Molybdopterin adenylyltransferase from Pseudomonadota is an enzyme of molybdenum cofactor biosynthesis. Its binding site comprised an exposed strand and the surrounding helices and loops, which a 67-residue minibinder met with a paired strand, a helix and a second strand. The structures and binding outcomes described here are all predictions, with no experiment behind them.

Target sequence: MTETIVELCDELGCDLILTTGGTGPARRDVTPEATIDAGTREMPGFGEQMRQISLRFVPTAILSRQTAVLREIEGHTALVINLPGQPKSIKETLEGLKDAEGNSIVPGIFAAVPYCIELFGGPIVQTHESVIKVFRPKSAVKT

Starting binder: NPPGTVDITAIKFKPATKENLKKFEELKKKLENSPPSYKTIPDIFDKYVKGKTRVPEMILKTFPLPQ

The predicted pose of the binder on its target:
Amino acid sequence: MTETIVELCDELGCDLILTTGGTGPARRDVTPEATIDAGTREMPGFGEQMRQISLRFVPTAILSRQTAVLREIEGHTALVINLPGQPKSIKETLEGLKDAEGNSIVPGIFAAVPYCIELFGGPIVQTHESVIKVFRPKSAVKT
Amino acid sequence: NPPGTVDITAIKFKPATKENLKKFEELKKKLENSPPSYKTIPDIFDKYVKGKTRVPEMILKTFPLPQ
């Protein structure tokens, strides 16, 4: 697994590498370790946010060992993210949760991905205003 | 995901040339009959990324986990 992530970054020039599966507590669940072994710097905020989203639906999300790393080589960097294994959770994690009017309740991680890639010198992926608005916290949140 | 497997979706963000836009349309058609989880990334790019800046090229791999 590590070797494949390395090849996708170093030889194929991929900018973003997404995994699904192998992030639980079982002995065979080695995806986080393979991800860390392929990486040069950890990006813990992605895993933290994904667990916060998942915990709104299921308490077993506490068992997830999802992480993210940067793999940095001369002239290229890739972002590697472990996504949840459940198909429904992939969409919720990427897009987050919105109310009936379309306002963000909980931000997804997709809004951070083009920005992260831009910040490490990767290709500039321009997004529509709706994504830019998600990056700004609402000042009128009632608590 | 079947138990004991890992899927990898790797993405190159290519320039939005006529050829690469065509390849992206073909990719979306190919994924129409795939599990919904594989469609999520192209759908998000269609929804949120300004056309003619960048398009995803996707490489899909599937791995059995060790015993």

Each trial mutated the baseline, the best binder up to that point.

The predicted grip of the I44F+F63I variant tightened. On the binder's helix, Phe44 kept isoleucine's contacts with target Leu94, Glu95 and Phe110, perhaps filling this largely hydrophobic patch better. On the second strand, Ile63 retained target Thr4 and added Met1. The pair, whose contributions could not be separated, entered the baseline.

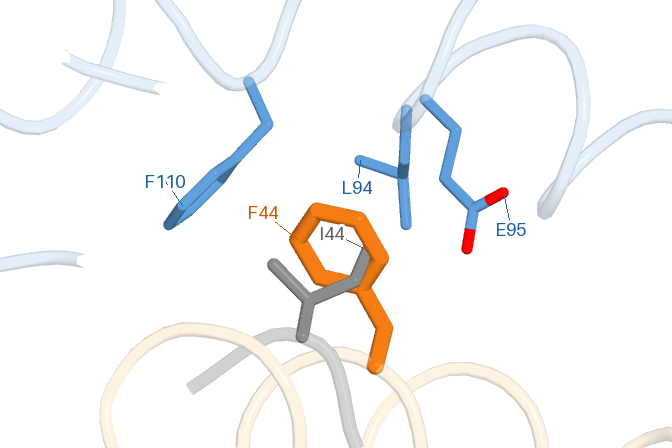
I44F beside target Leu94, Glu95 and Phe110, with the old side chain gray, the new one orange and target residues blue. In every panel, a dashed line is a polar contact in that particular model; the text goes by what most predictions agree on, which may be fewer bonds.

I8R+K12M was predicted to be strongly affinity-reducing. On the pairing strand, Arg8 reached target Met1, Thr4 and Thr19, bringing charge near a greasy surface that isoleucine had only grazed. Met12 lacked lysine's hydrogen bond to the backbone of target Leu12. Either change could have been costly.

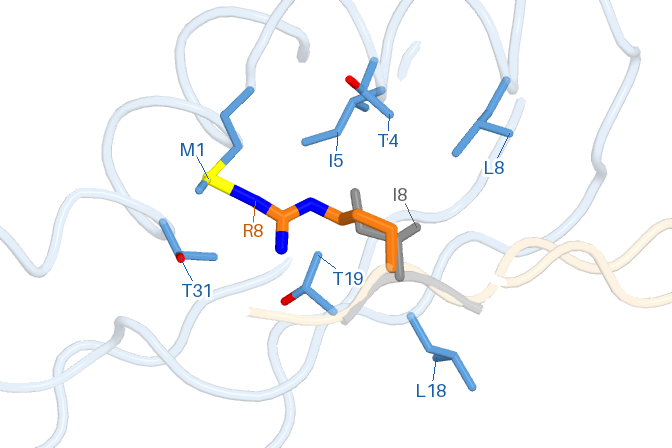
I8R with target Met1, Thr4, Ile5, Leu8, Leu18, Thr19 and Thr31.

According to the model, S37A+R54Y likely had little effect on binding. Binder residue 37, in the helix, only brushed target Pro87 in either form. On the second strand, Tyr54 kept arginine's contact with target Pro123 and added Ile124, but binder Lys12 and Phe13 lost some packing. The baseline stayed unchanged.

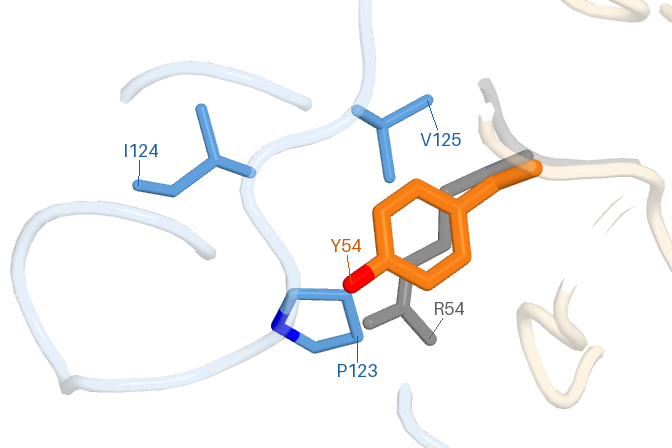
R54Y with target Pro123, Ile124 and Val125.

K52E+R54Y yielded a binder predicted to grip about as firmly as the baseline, and was not kept. Binder loop residue 52 scarcely met target Gln126 with either charge, while Tyr54 again added target Ile124 without evident benefit.

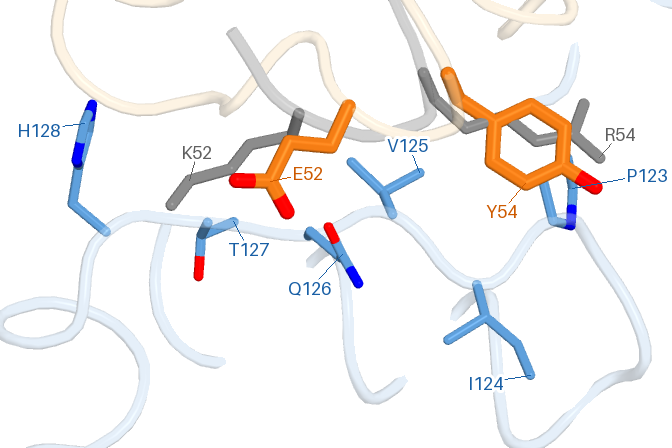
R54Y and K52E with the target segment from Pro123 to His128.

The modelled grip of K12R+S37A+P42F+R54Y tightened, and all four mutations joined the baseline. Binder Arg12 preserved the hydrogen bond to target Leu12, Ala37 settled against target Thr20, and Tyr54 reached target Ile124. Phe42, like the proline before it, made no steady contact. Since S37A+R54Y had been neutral, the gain presumably required K12R or P42F. Removing a helical proline may have helped indirectly, and binder Phe44 now also touched target Val131.

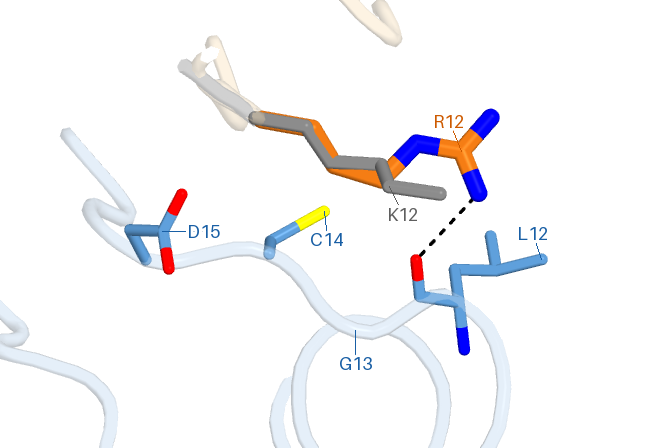
K12R with target Leu12, Gly13, Cys14 and Asp15.

V6Q+T9Y+F13E+L65D was computed to be strongly affinity-reducing. Binder Gln6 gained hydrogen bonds to target Gly21 and Thr31, Tyr9 touched target Thr20, and Asp65 formed a salt bridge with target Arg28. However, Glu13 replaced a ring lying against target Asp15, Pro123 and Val125. A carboxylate beside an acid and hydrophobic residues plausibly outweighed those additions.

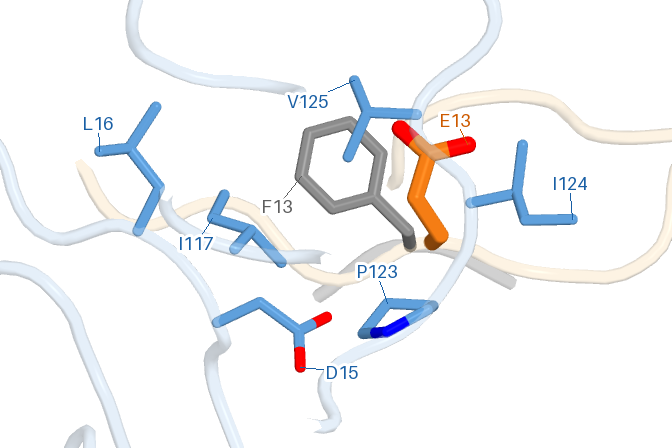
F13E with target Asp15, Leu16, Ile117, Pro123, Ile124 and Val125.

The model suggested that D7T+I11Y+Y48I+L65Q greatly diminished binding. Binder Thr7 and Tyr11 maintained strand pairing, though Thr7 lost an additional hydrogen bond to target Thr20. In the helix, Ile48 gained target Phe110 but gave up tyrosine's packing against Glu95 and His128, a possible cause. Hydrogen bonds from binder Gln65 to target Arg28 and Asp29 did not compensate.

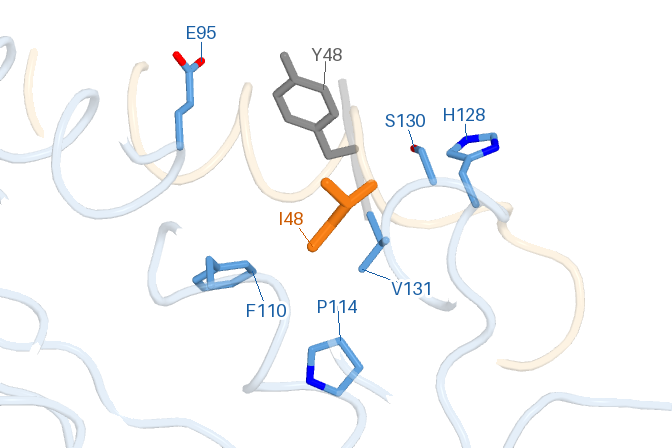
Y48I with target Glu95, Phe110, Pro114, His128, Ser130 and Val131.

I11M+L65F gave a binder expected to grip less firmly than the baseline. Met11 still touched target Leu16 and Leu18, and Phe65, in the binder's tail, added target Arg28 to Gly22. These contacts did not explain the decline, although flexible methionine may suit a strand less well than branched isoleucine.

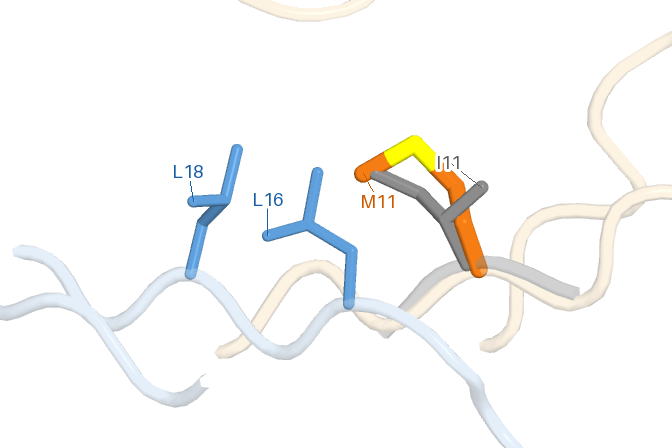
I11M with target Leu16 and Leu18.

The predicted grip of T9M+V49W+L65K+P66G loosened sharply. Binder Met9 added target Thr20, and Lys65 formed a salt bridge with target Asp29. Gly66 hydrogen-bonded to the backbone of target Arg28 but lost proline's contact with Val30. Trp49, perhaps too bulky for its helical position, lost valine's contact with target Phe110. Polar gains again accompanied hydrophobic losses.

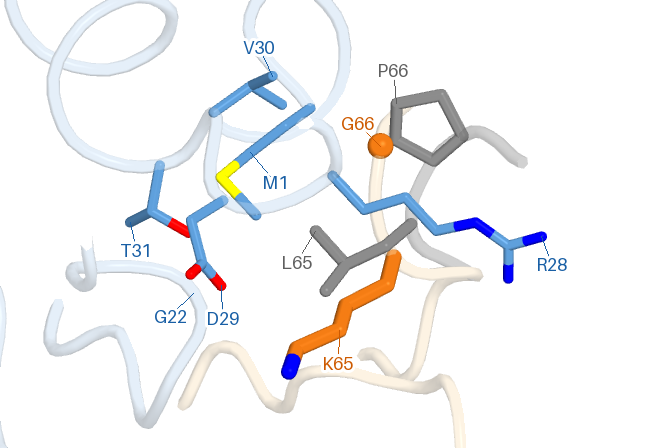
L65K and P66G with target Met1, Gly22, Arg28, Asp29, Val30 and Thr31.

I11K+F45A was classed as strongly affinity-reducing by the prediction. Binder Ile11 and Phe45 had covered target Leu16 and Leu18 from strand and helix, respectively. Lys11 retained only Leu16 of the two, and Ala45 neither. The backbone pairing survived, so the loss probably came from stripping this shared hydrophobic cluster.

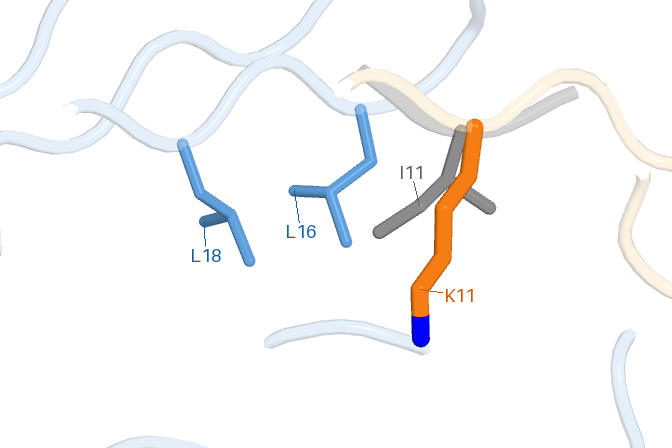
I11K with target Leu16 and Leu18.

In the model, A10F+I11K+T40L+P66Q likely weakened binding severely. Binder Phe10 extended alanine's contacts to target Leu12 and Ile17, and Leu40 kept threonine's contacts with target Pro87 and Ile90. However, Lys11 again lost target Leu18, as did binder Phe45, and Gln66 left target Val30. Extra bulk nearby apparently could not offset these losses.

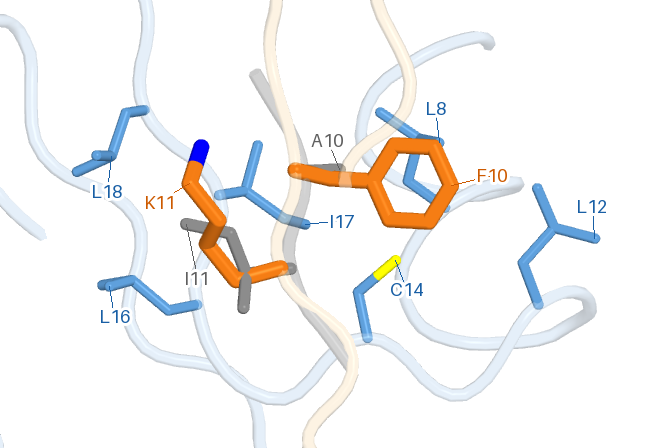
I11K and A10F with target Leu8, Leu12, Cys14, Leu16, Ile17 and Leu18.

D7E+R12K+Y48F+K61R produced a binder predicted to hold about as firmly as the baseline, which was retained. These conservative mutations preserved nearly every contact. Binder Phe48 met target Glu95, His128 and Val131 as tyrosine had, suggesting that the ring mattered more than the hydroxyl. The tolerated return to Lys12 argued against a special role for arginine there.

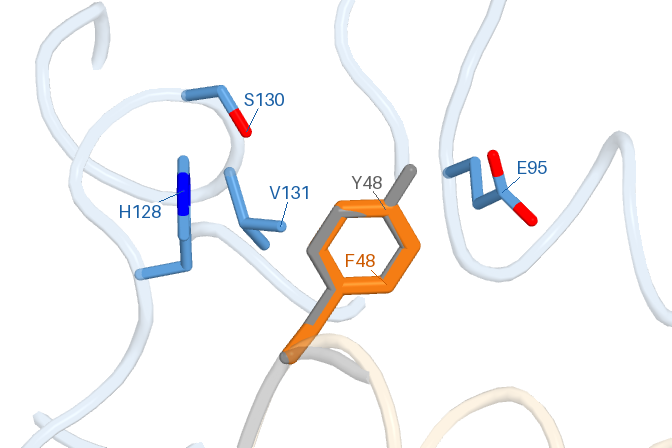
Y48F with target Glu95, His128, Ser130 and Val131.

The computed grip of G4Y+T9I loosened. Tyr4, in the binder's opening loop, rested against target Arg28, which glycine had only skimmed, while Ile9 kept the backbone bond to target Leu18. Binder Phe44 and Phe45 lost target Val131 and Leu18, respectively, hinting at a shifted helix, but the cause remained unclear.

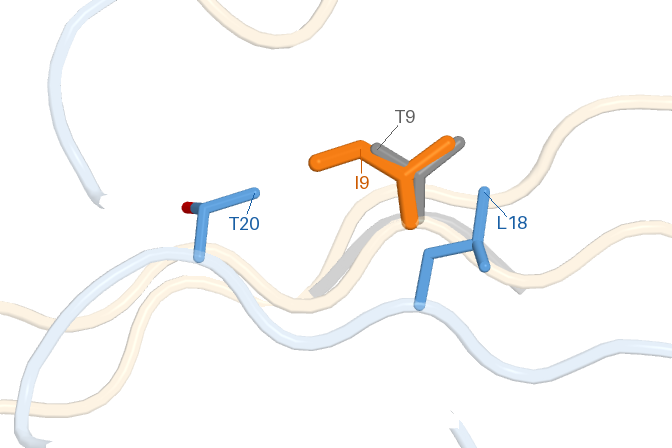
T9I with target Leu18 and Thr20.

V6A+I11E+A37Y+K52R was predicted to be affinity-reducing. Binder Ala6 largely withdrew from target Met1, Tyr37 exchanged target Thr20 for Ile90, and Arg52 remained peripheral. Glu11 lost target Leu18, as lysine had, consistent with either charge being unwelcome among these leucines.

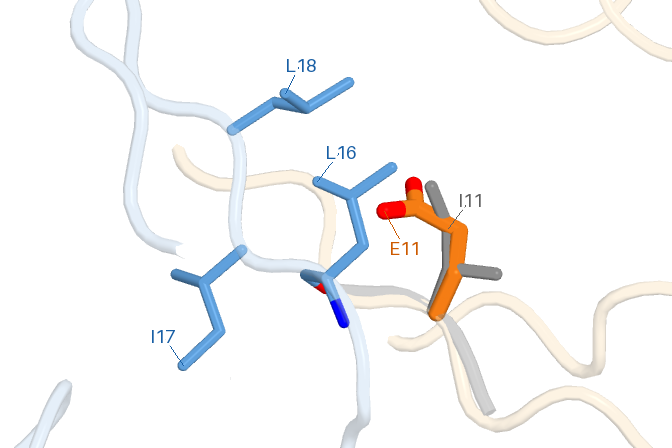
I11E with target Leu16, Ile17 and Leu18.

By the model's account, P3E+T9I+R12L+F44W likely left binding about the same, and it was not adopted. Binder Trp44 kept all of phenylalanine's partners, suggesting room for a larger ring, while Glu3 hardly reached target Arg28. Binder Leu12 lost the hydrogen bond to target Leu12, and Ile9 was tolerated. In hindsight, this cast more suspicion on I8R and G4Y than on their companion mutations.

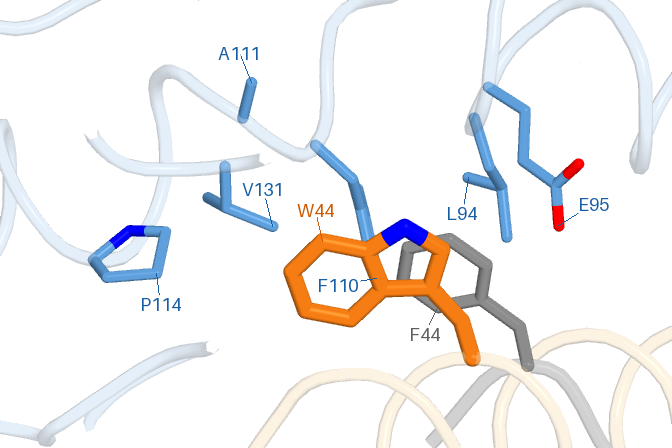
F44W with target Leu94, Glu95, Phe110, Ala111, Pro114 and Val131.

I11E+F44L+Y54I+L65D yielded a binder predicted to grip far less firmly than the baseline. Glu11 again lost target Leu18, the smaller Leu44 gave up target Glu95 and Val131, and Ile54 traded target Pro123 and Ile124 for Val125. The salt bridge from binder Asp65 to target Arg28 apparently could not offset the thinner hydrophobic packing.

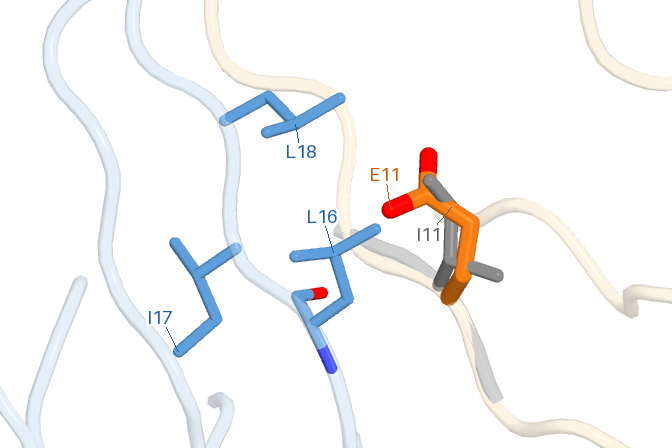
I11E with target Leu16, Ile17 and Leu18.

The best design was that of the fifth trial, carrying K12R+S37A+P42F+I44F+R54Y+F63I. It was predicted to bind far better than the starting binder, with a confidently modelled interface.

Final binder: NPPGTVDITAIRFKPATKENLKKFEELKKKLENSPPAYKTIFDFFDKYVKGKTYVPEMILKTIPLPQ

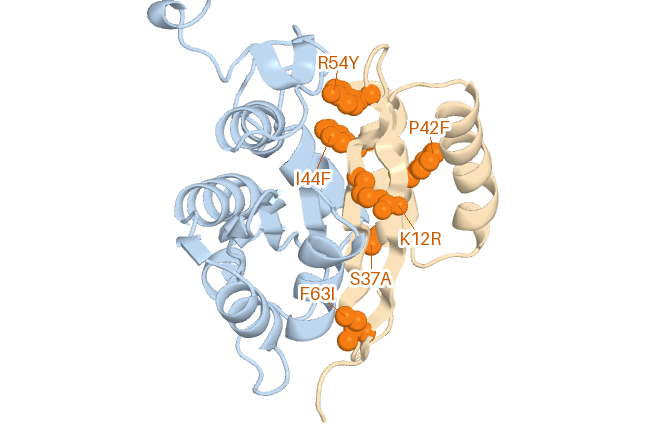
The final complex, with the target pale blue, the binder pale orange and side chains differing from the start shown as orange spheres.

Overall, the predictions favored a binder strand, residues 7 to 13, paired with target Asp15 to Thr20 and reinforced by hydrophobic side chains, although no mutation was tested alone. They favored isoleucine at binder position 11 and phenylalanine at 45 over target Leu16 and Leu18, and phenylalanine at 13 against target Pro123 and Val125. The helix was best served by aromatic rings at 44, facing target Leu94 and Phe110, and at 48, facing target His128 and Val131, with a compact valine at 49. Binder positions 12 and 52 tolerated different chemistries. The changes to avoid were charge at 8, 11 or 13, smaller side chains in place of the helix's interface rings, and the exchange of binder Leu65 or Pro66 for polar contacts with target Arg28 and Asp29, which appeared only in variants predicted to bind more weakly.